Engineer: An asparagine on one helix sits amid the binding site of our target, a contact-dependent growth inhibition system immunity protein from Priestia. The binder is an antibody Fv.

Target: MSNQEMKLLRKQFKILNSFLGGIFHQDIESPESTWEEFIDEAIKDDMLILIQEIERFLETELSYQEKEEFIEENCFIYFPAINITPLKWLKQVQDELKRAVDLG

Starting heavy chain (HC) and light chain (LC): VH: EVQLVQSGAEVKKPGSSVKVSCKASGGTFRRLTFSWVRQAPGQGLEWMGVIFLFNDYIDYAQKFQGRVTITADESTSTAYMELSSLRSEDTAVYYCARIDHKGGRNSIYYWGQGTLVTVSS VL: NFMLTQPHSVSESPGKTVTISCTRSSGSIGRSYVQWYQQRPGSAPTTVIYRNNERPSGVPDRFSGSIDSSSNSASLTISGLKTEDEADYYCQSYRRITLRHVFGGGTKLTVL

The two are predicted to dock like this:
């Protein structure tokens, strides 16, 4: 996608963009340990906001490839190294958020 | 070590705009995140907004939404804060500050020296 | 959104211990890190505590931070109080997923 299209998507999905780049920053030790720390510290209201934004993103009229590119370009995770595609990873994140909200 | 040097003091008339610069040295500029904080005379610290350069993330405090614009220029390693439609209550020292994202944490660790903006009627 | 409330001023004698409170209005104080900044007159703020209770290099160990979940508050404690500790102190926290910062109103520490 173009640089202009990416900038528009970053604004449209501002909370998701903040989650990807702000939590999975260049200085993380690993995606797994970063996720474990995030979910342990997360508050319910923030999890609900993020679940809703992920759902909006998954339902948006972007191609599979465009969704993968957005996730990959906005965080420091190297997905081949953790043997999962960006989109499958994000769906797992949403499922874990939903489970955490239900348990609390 | 990252160092932050801000532009000099300014005197402005009501209704005008001001653009304060914050030059960063050290580190990789696109990996930095900047917060802008102001302090009116005799008052406390007031958060204005944040920019994370890596993914073009920008957010503003609701009070300043519509009047503040935070930008950056990678070629000069400089972040900017522009405040428009200035009023006398905008007289303050304006700080840029670097956010430390280590371990996914959101801590202000380094502060610029401050820029006094005086809005006189 | 939440607020952080600090006492307007505190005072204590040299050599004594002072504690400055920072109470969060909504959401748990323990779910986001709290920072503390010292600001001497005419100077930019400097960080004295980050991540609830950690000190940057160069900050004396007589500065300590703590969290109290029961009162939903953070505290800055300064022991062995020195006249050079006379300053304004601000607590700060954030909303994790938006990077939005919230500062307390500040506390003026007077050393008499």
């Amino acid at each position: 996608m173009s640089n202009q299209e990416m900038k528009l998507l970053r604004k449209q999905f501002k909370i998701l963009n903040s989650f990807l780049g702000g939590i999975f920053h260049q200085d993380i030790e690993s995606p797994e340990s970063t996720w474990e720390e995030f979910i342990d510290e997360a508050i319910k209201d923030d999890m609900l906001i993020l679940i809703q934004e992920i759902e909006r993103f998954l339902e948006t009229e972007l191609s599979y490839q465009e969704k993968e590119e957005f996730i990959e370009e906005n965080c420091f995770i190297y997905f081949p190294a953790i043997n999962i595609t960006p989109l499958k990873w994000l769906k797992q994140v949403q499922d874990e958020l939903k489970r955490a909200v239900d348990l609390g | 070590e990252v160092q932050l040097v801000q532009s000099g003091a300014e005197v402005k008339k009501p209704g005008s705009s001001v653009k304060v610069s914050c030059k960063a040295s050290g580190g990789t500029f696109r990996r930095l995140t900047f917060s802008w904080v102001r302090q009116a005379p005799g008052q406390g610290l007031e958060w204005m907004g944040v920019i994370f350069l890596f993914n073009d993330y920008i957010d503003y405090a609701q009070k300043f939404q519509g009047r503040v614009t935070i930008t950056a220029d990678e070629s000069t390693s400089t972040a900017y804060m522009e405040l428009s439609s200035l009023r006398s209550e905008d007289t303050a020292v304006y700080y840029c500050a670097r956010i430390d994202h280590k371990g996914g944490r959101n801590s202000i660790y380094y502060w610029g020296q401050g820029t006094l903006v005086t809005v006189s009627s | 959104n939440f607020m952080l409330t600090q006492p307007h001023s505190v005072s204590e004698s040299p050599g004594k211990t002072v504690t400055i409170s920072c109470t969060r209005s909504s959401g748990s104080i323990g779910r986001s890190y709290v920072q503390w900044y010292q600001q001497r007159p005419g100077s930019a703020p400097t960080t004295v505590i980050y991540r609830n209770n950690e000190r940057p290099s160069g900050v004396p160990d007589r500065f300590s931070g703590s969290i109290d979940s029961s009162s939903n508050s953070a505290s800055l404690t300064i022991s062995g109080l020195k006249t050079e500790d006379e300053a304004d102190y601000y607590c700060q926290s954030y909303r994790r997923i938006t990077l939005r910062h919230v500062f307390g109103g500040g506390t003026k520490l007077t050393v008499l």

Analyst: The structures are modeled, so every effect on binding is a prediction rather than a measurement. Binder residues carry HC or LC, and numbering is sequential along each chain.

Engineer: What does LC Arg96Tyr do in CDR-L3?

Analyst: It is predicted to be tolerated, without gain, so the parent, our running best, stays. A salt bridge to target Glu41 becomes a hydrogen bond, and the ring lies against target Ile23, Phe38 and Glu41. Packing may offset the lost charge pair.

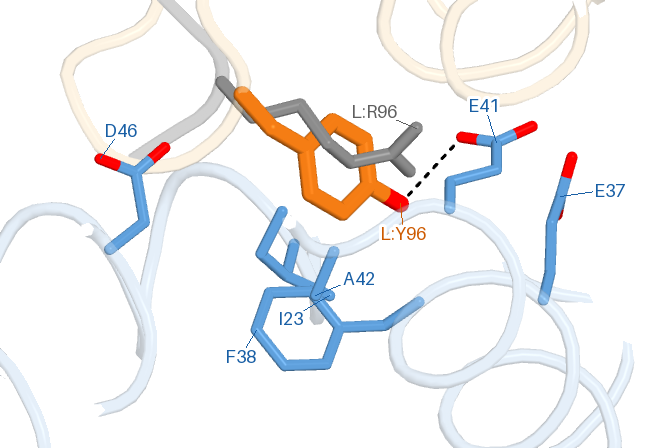
LC Arg96Tyr, with the old side chain gray, the new one orange, and target residues including Ile23, Phe38 and Glu41 blue. These views use one predicted model apiece and draw its polar contacts as dashes; the text goes by what most predictions agree on, which may be fewer bonds.

Engineer: And next door, LC Arg95Asn?

Analyst: Predicted affinity falls. Arginine forms a salt bridge with target Asp46, whereas asparagine finds no lasting contact. This acidic patch probably favors a long, positive side chain.

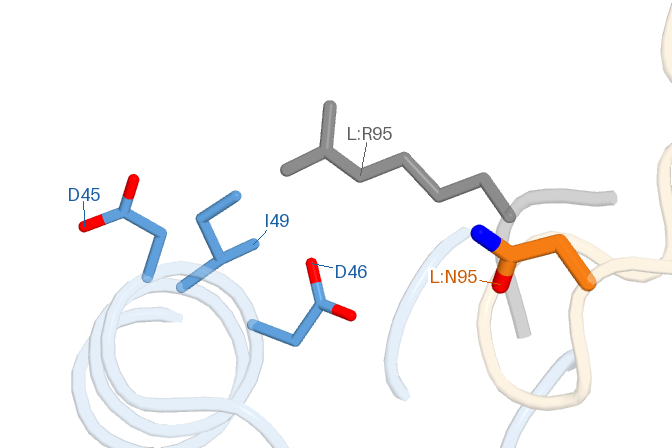
LC Arg95Asn beside target Asp45, Asp46 and Ile49.

Engineer: How about HC Arg105Gly in CDR-H3?

Analyst: Computed binding is about level, and the mutation is left behind. Arginine has no stable partner here, and glycine only grazes target His25. The pose shifts, with gains and losses elsewhere that may cancel.

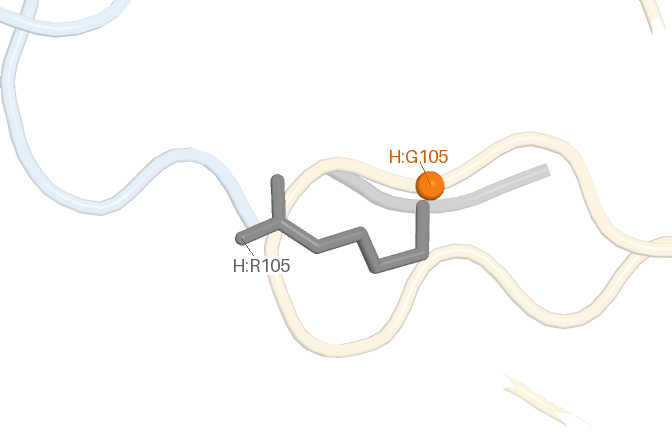
HC Arg105Gly, with the old binder superimposed on the new pose.

Engineer: What happens with HC Phe52Val/Phe54Tyr in CDR-H2?

Analyst: The pair is predicted to be severely damaging. In the parent, HC Phe52 rests on target Gly21, and HC Phe54 on target Asn74, Cys75 and Phe76. The candidate cannot be placed reliably, and this result alone cannot divide the blame.

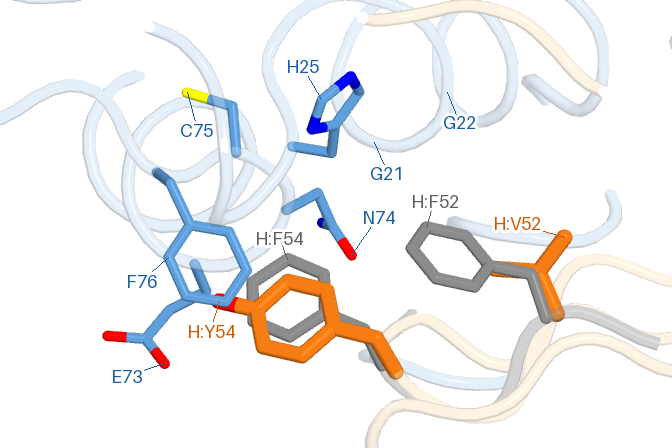
HC Phe52Val/Phe54Tyr with target Gly21, Asn74, Cys75 and Phe76.

Engineer: And HC Phe54Tyr alone?

Analyst: It is predicted to impair binding, though less than the pair. Tyrosine hydrogen-bonds to the backbone of target Glu73 but loses contact with target Cys75, so the hydroxyl may disturb the ring's seating. The comparison suggests that valine adds harm, at least alongside tyrosine.

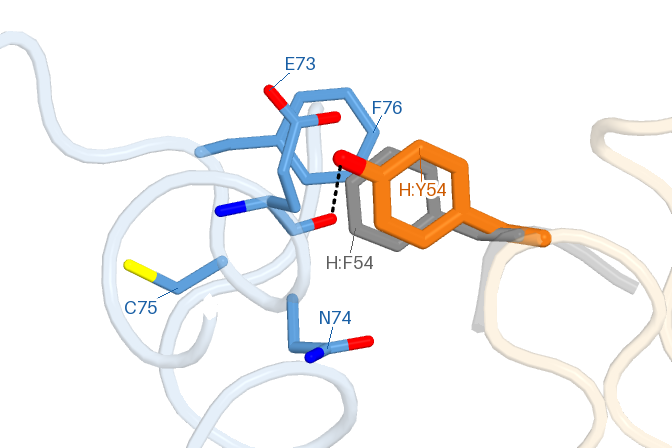
HC Phe54Tyr beside target Glu73, Asn74, Cys75 and Phe76.

Engineer: What about HC Asn55Gln in the same loop?

Analyst: Computed binding goes down sharply. Asparagine hydrogen-bonds to the side chain and backbone of target Asn17 and touches target Asn74, while its own backbone bonds to target Arg10 and Asn17. Glutamine yields no trustworthy pose. Its extra methylene may push the amide out of register.

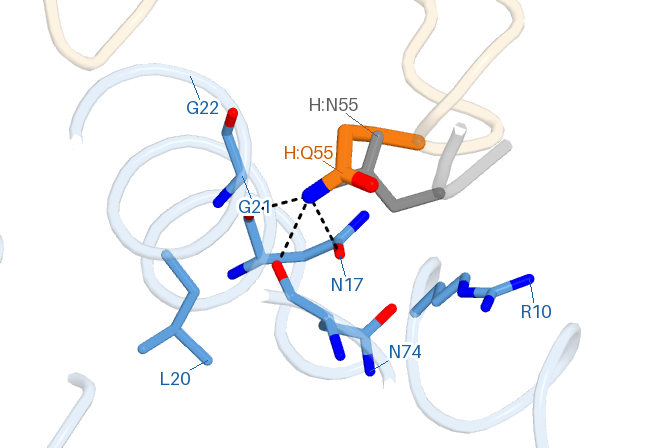
HC Asn55Gln with target Arg10, Asn17 and Asn74.

Engineer: How does HC Phe54Arg fare?

Analyst: Predicted affinity falls. Of the ring's target partners, arginine keeps only Phe76, and the binder shifts, losing the HC Asn55 backbone bond to target Arg10. A flexible, charged chain seems a poor substitute for a flat, nonpolar ring.

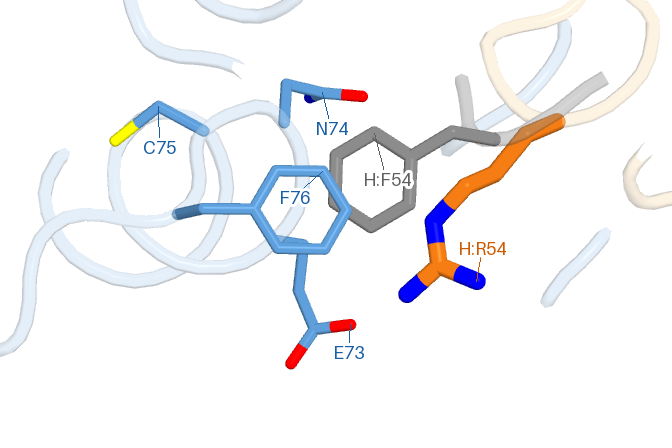
HC Phe54Arg near target Asn74, Cys75 and Phe76.

Engineer: And a larger ring, HC Phe54Trp?

Analyst: That is also predicted to impair binding. Again only target Phe76 remains against the side chain, and the pose moves. HC Arg31 leaves target Gln26 and HC Asn55 loses target Arg10, suggesting that the indole's bulk displaces neighboring contacts.

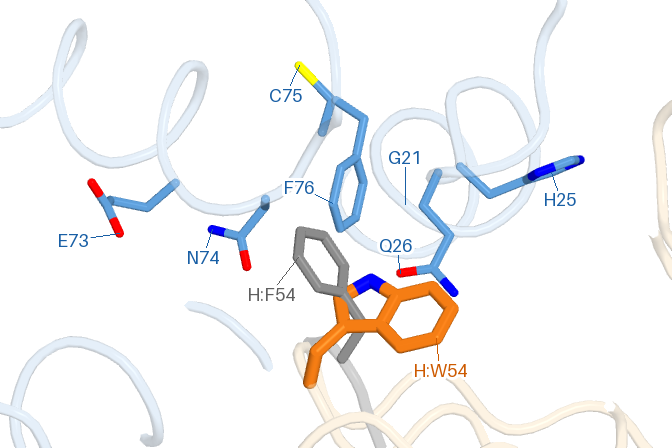
HC Phe54Trp with target Gln26, Asn74, Cys75 and Phe76.

Engineer: What does HC Tyr57Trp do, further along CDR-H2?

Analyst: Predicted affinity falls steeply. Both rings lie against target Lys14 and Ser18. Tryptophan adds a hydrogen bond to that lysine's backbone, while the backbone of HC Ile58 loses its bond to the lysine. This exchange hardly explains so large a drop.

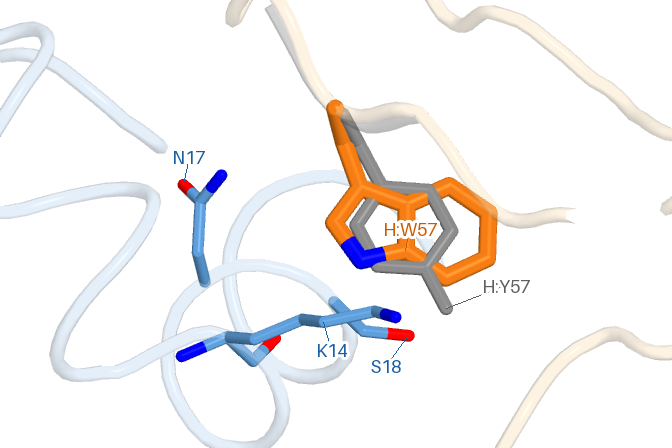
HC Tyr57Trp beside target Lys14, Asn17 and Ser18.

Engineer: Back in CDR-L3, what about LC Ile97Leu?

Analyst: It is predicted to improve binding, and this candidate becomes the parent. Isoleucine contacts target Phe38, Asp46 and Ile49. Leucine reaches target Ile15 and Phe19 while keeping Asp46 and a backbone hydrogen bond to target Ser18. Branching farther from the backbone probably suits this largely hydrophobic pocket. LC Arg96 also gains a salt bridge to target Glu37.

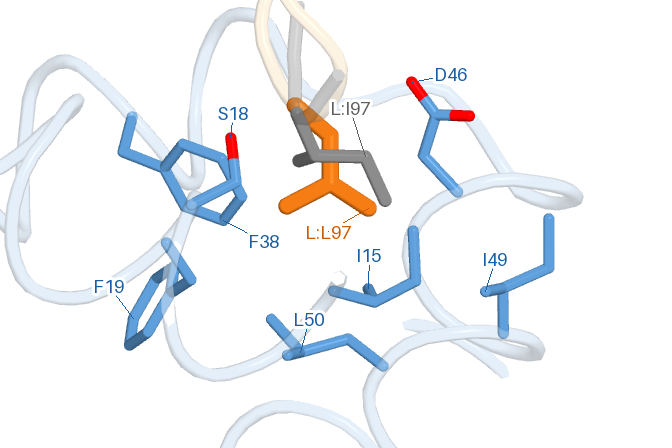
LC Ile97Leu among target Ile15, Ser18, Phe19, Phe38 and Asp46.

Engineer: And LC Ser28Asp/Leu99Gly, spanning CDR-L1 and CDR-L3?

Analyst: Computed binding goes up, and both mutations are carried forward. Neither new residue holds onto the target, and of the old ones only leucine brushes target Ser18. However, HC Arg105 now hydrogen-bonds to that serine, and HC Phe52 meets target Gly22. Removing leucine may make room, but neither mutation can be credited separately.

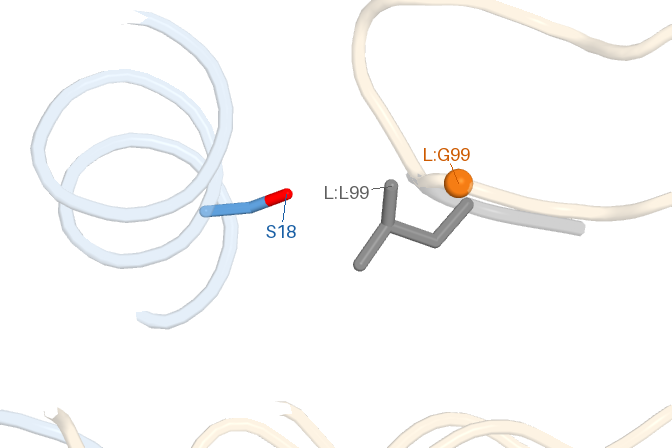
LC Leu99Gly beside target Ser18.

Engineer: How does HC Tyr57Met do on that parent?

Analyst: It is predicted to be damaging. Methionine keeps target Ser18 but loses the packing against target Lys14. Considering tryptophan too, the position seems to prefer a ring of tyrosine's size.

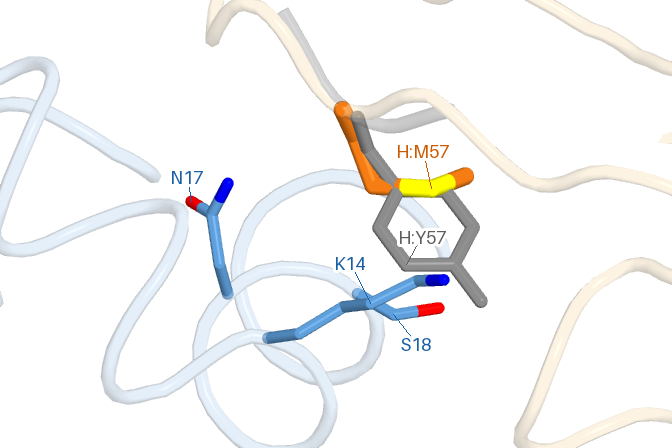
HC Tyr57Met near target Lys14, Asn17 and Ser18.

Engineer: What about HC Asn55Gly?

Analyst: Predicted affinity falls a long way, with no dependable placement of the binder. Glycine removes the amide that bonds to target Asn17, and it may also loosen the backbone that engages target Arg10.

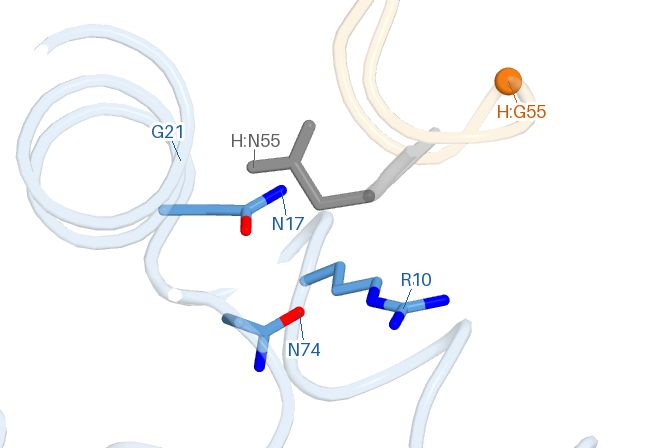
HC Asn55Gly overlaid on the parent's pose, with target Arg10, Asn17 and Asn74.

Engineer: And LC Leu97His?

Analyst: It is predicted to impair binding greatly. The parent's leucine nestles among target Ile15, Phe19, Asp46, Ile49 and Leu50. The candidate's pose is uncertain, but burying a polar imidazole among mostly nonpolar side chains is probably costly.

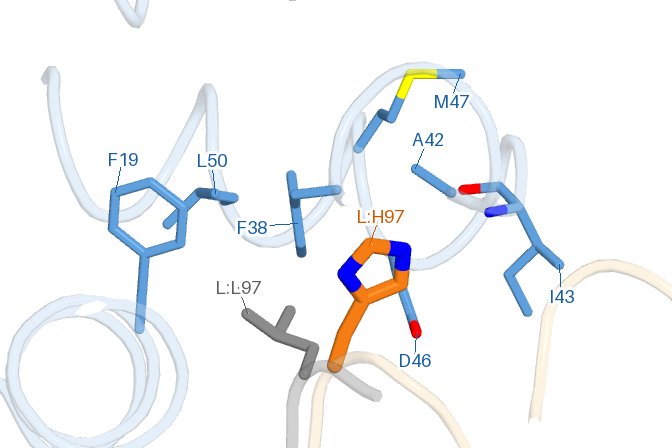
LC Leu97His overlaid on the parent's pose, with target Phe19, Phe38, Asp46 and Leu50.

Engineer: What does LC His101Thr do, toward the end of CDR-L3?

Analyst: It is predicted to be advantageous and joins the parent. Neither residue has a persistent target contact, and HC Arg105 loses its bond to the backbone of target Ser18. The contacts do not explain the gain.

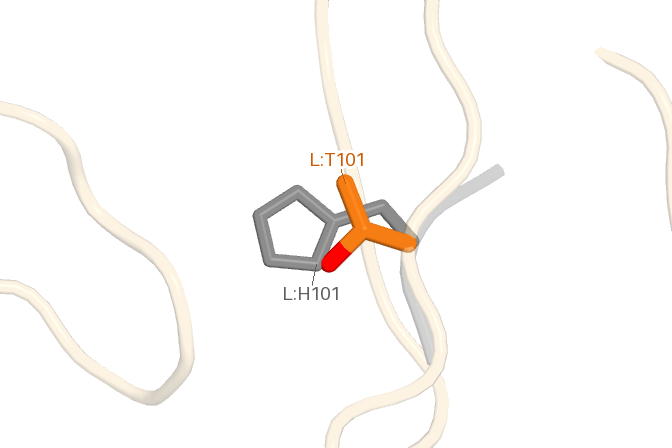
LC His101Thr, with no target residue near enough to show.

Engineer: How about HC Gly103Arg in CDR-H3?

Analyst: Predicted affinity is essentially unchanged, so glycine stays. Neither residue settles against the target, and the added charge finds no partner, although HC Arg105 regains its bond to the backbone of target Ser18.

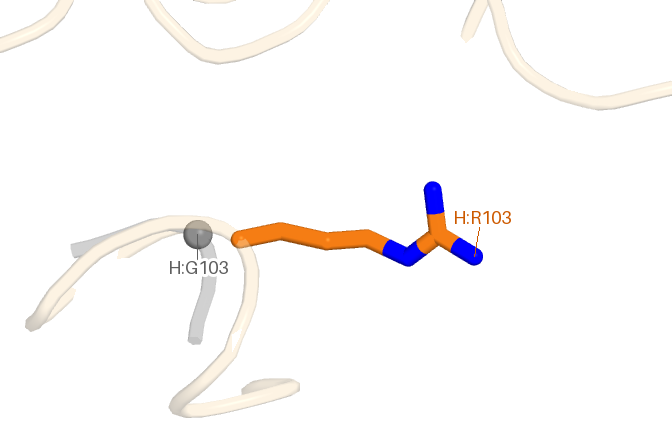
HC Gly103Arg, with no target residue in drawing range.

Engineer: And HC Asn55Trp?

Analyst: Computed binding goes down heavily, and no credible pose emerges. The indole probably cannot reproduce asparagine's hydrogen bonds to target Asn17. Together with glutamine and glycine, this points to a need for both the amide and its exact reach.

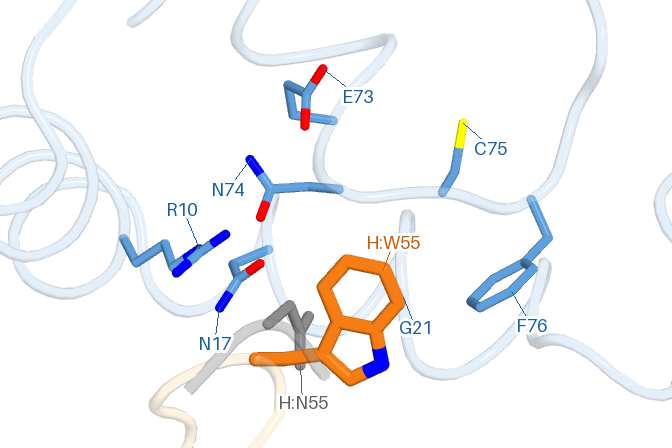
HC Asn55Trp with target Arg10, Asn17, Gly21 and Asn74.

Engineer: What about LC Arg31Lys in CDR-L1?

Analyst: The swap is predicted to be tolerated but brings no advantage, so the parent stands. Arginine touches target Glu41 and Ile43 and bonds to the backbone of target Ala42. Lysine keeps target Glu41 and bonds to the backbone of target Asp40 instead, apparently an even trade.

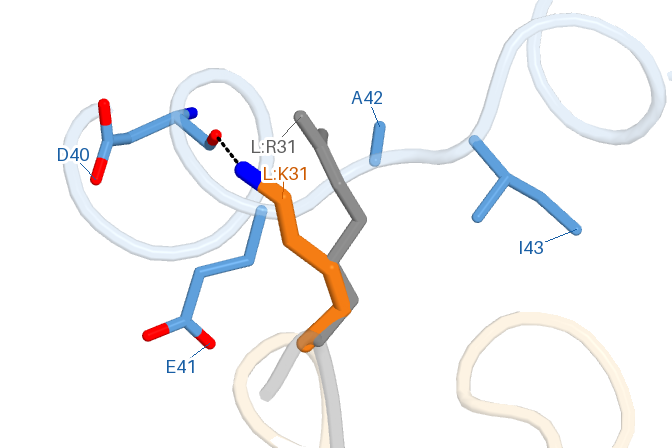
LC Arg31Lys beside target Asp40, Glu41, Ala42 and Ile43.

Engineer: Which candidate is best overall?

Analyst: The one carrying LC Ser28Asp/Ile97Leu/Leu99Gly/His101Thr, with HC unchanged. Its predicted binding is far better than that of the starting design.

Final sequences: VH: EVQLVQSGAEVKKPGSSVKVSCKASGGTFRRLTFSWVRQAPGQGLEWMGVIFLFNDYIDYAQKFQGRVTITADESTSTAYMELSSLRSEDTAVYYCARIDHKGGRNSIYYWGQGTLVTVSS VL: NFMLTQPHSVSESPGKTVTISCTRSSGDIGRSYVQWYQQRPGSAPTTVIYRNNERPSGVPDRFSGSIDSSSNSASLTISGLKTEDEADYYCQSYRRLTGRTVFGGGTKLTVL

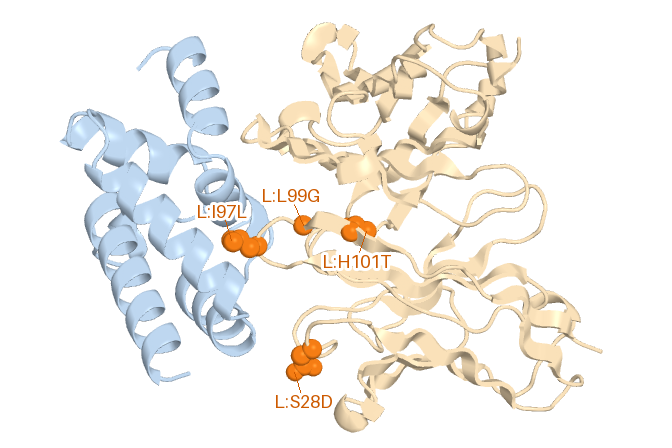
The final complex, with the target pale blue, the binder pale orange, and side chains that differ from the start as orange spheres.

Engineer: So what does this target want from a binder?

Analyst: The predictions favor a closely fitted CDR-H2. HC Asn55 supplies a short amide for target Asn17, HC Phe54 a plain ring against target Asn74 and Phe76, and HC Tyr57 a ring along target Lys14 and Ser18. HC Phe52 covers target Gly21 and Gly22, though the evidence for keeping it comes only from a paired mutation.

In CDR-L3, they favor LC Leu97 in the hydrophobic pocket and positive LC Arg95 opposite target Asp46. LC Arg96 can give way to tyrosine, and LC Arg31 in CDR-L1 to lysine. LC Asp28 with LC Gly99, and also LC Thr101, are favored without steady target contacts, so their effects are presumably indirect.

The predictions argue against resizing HC Asn55, putting histidine in the pocket, trading LC Arg95 for a short neutral residue, or replacing the rings of HC Phe54 and HC Tyr57 with bulkier or more flexible side chains, even when the replacement offers a new hydrogen bond.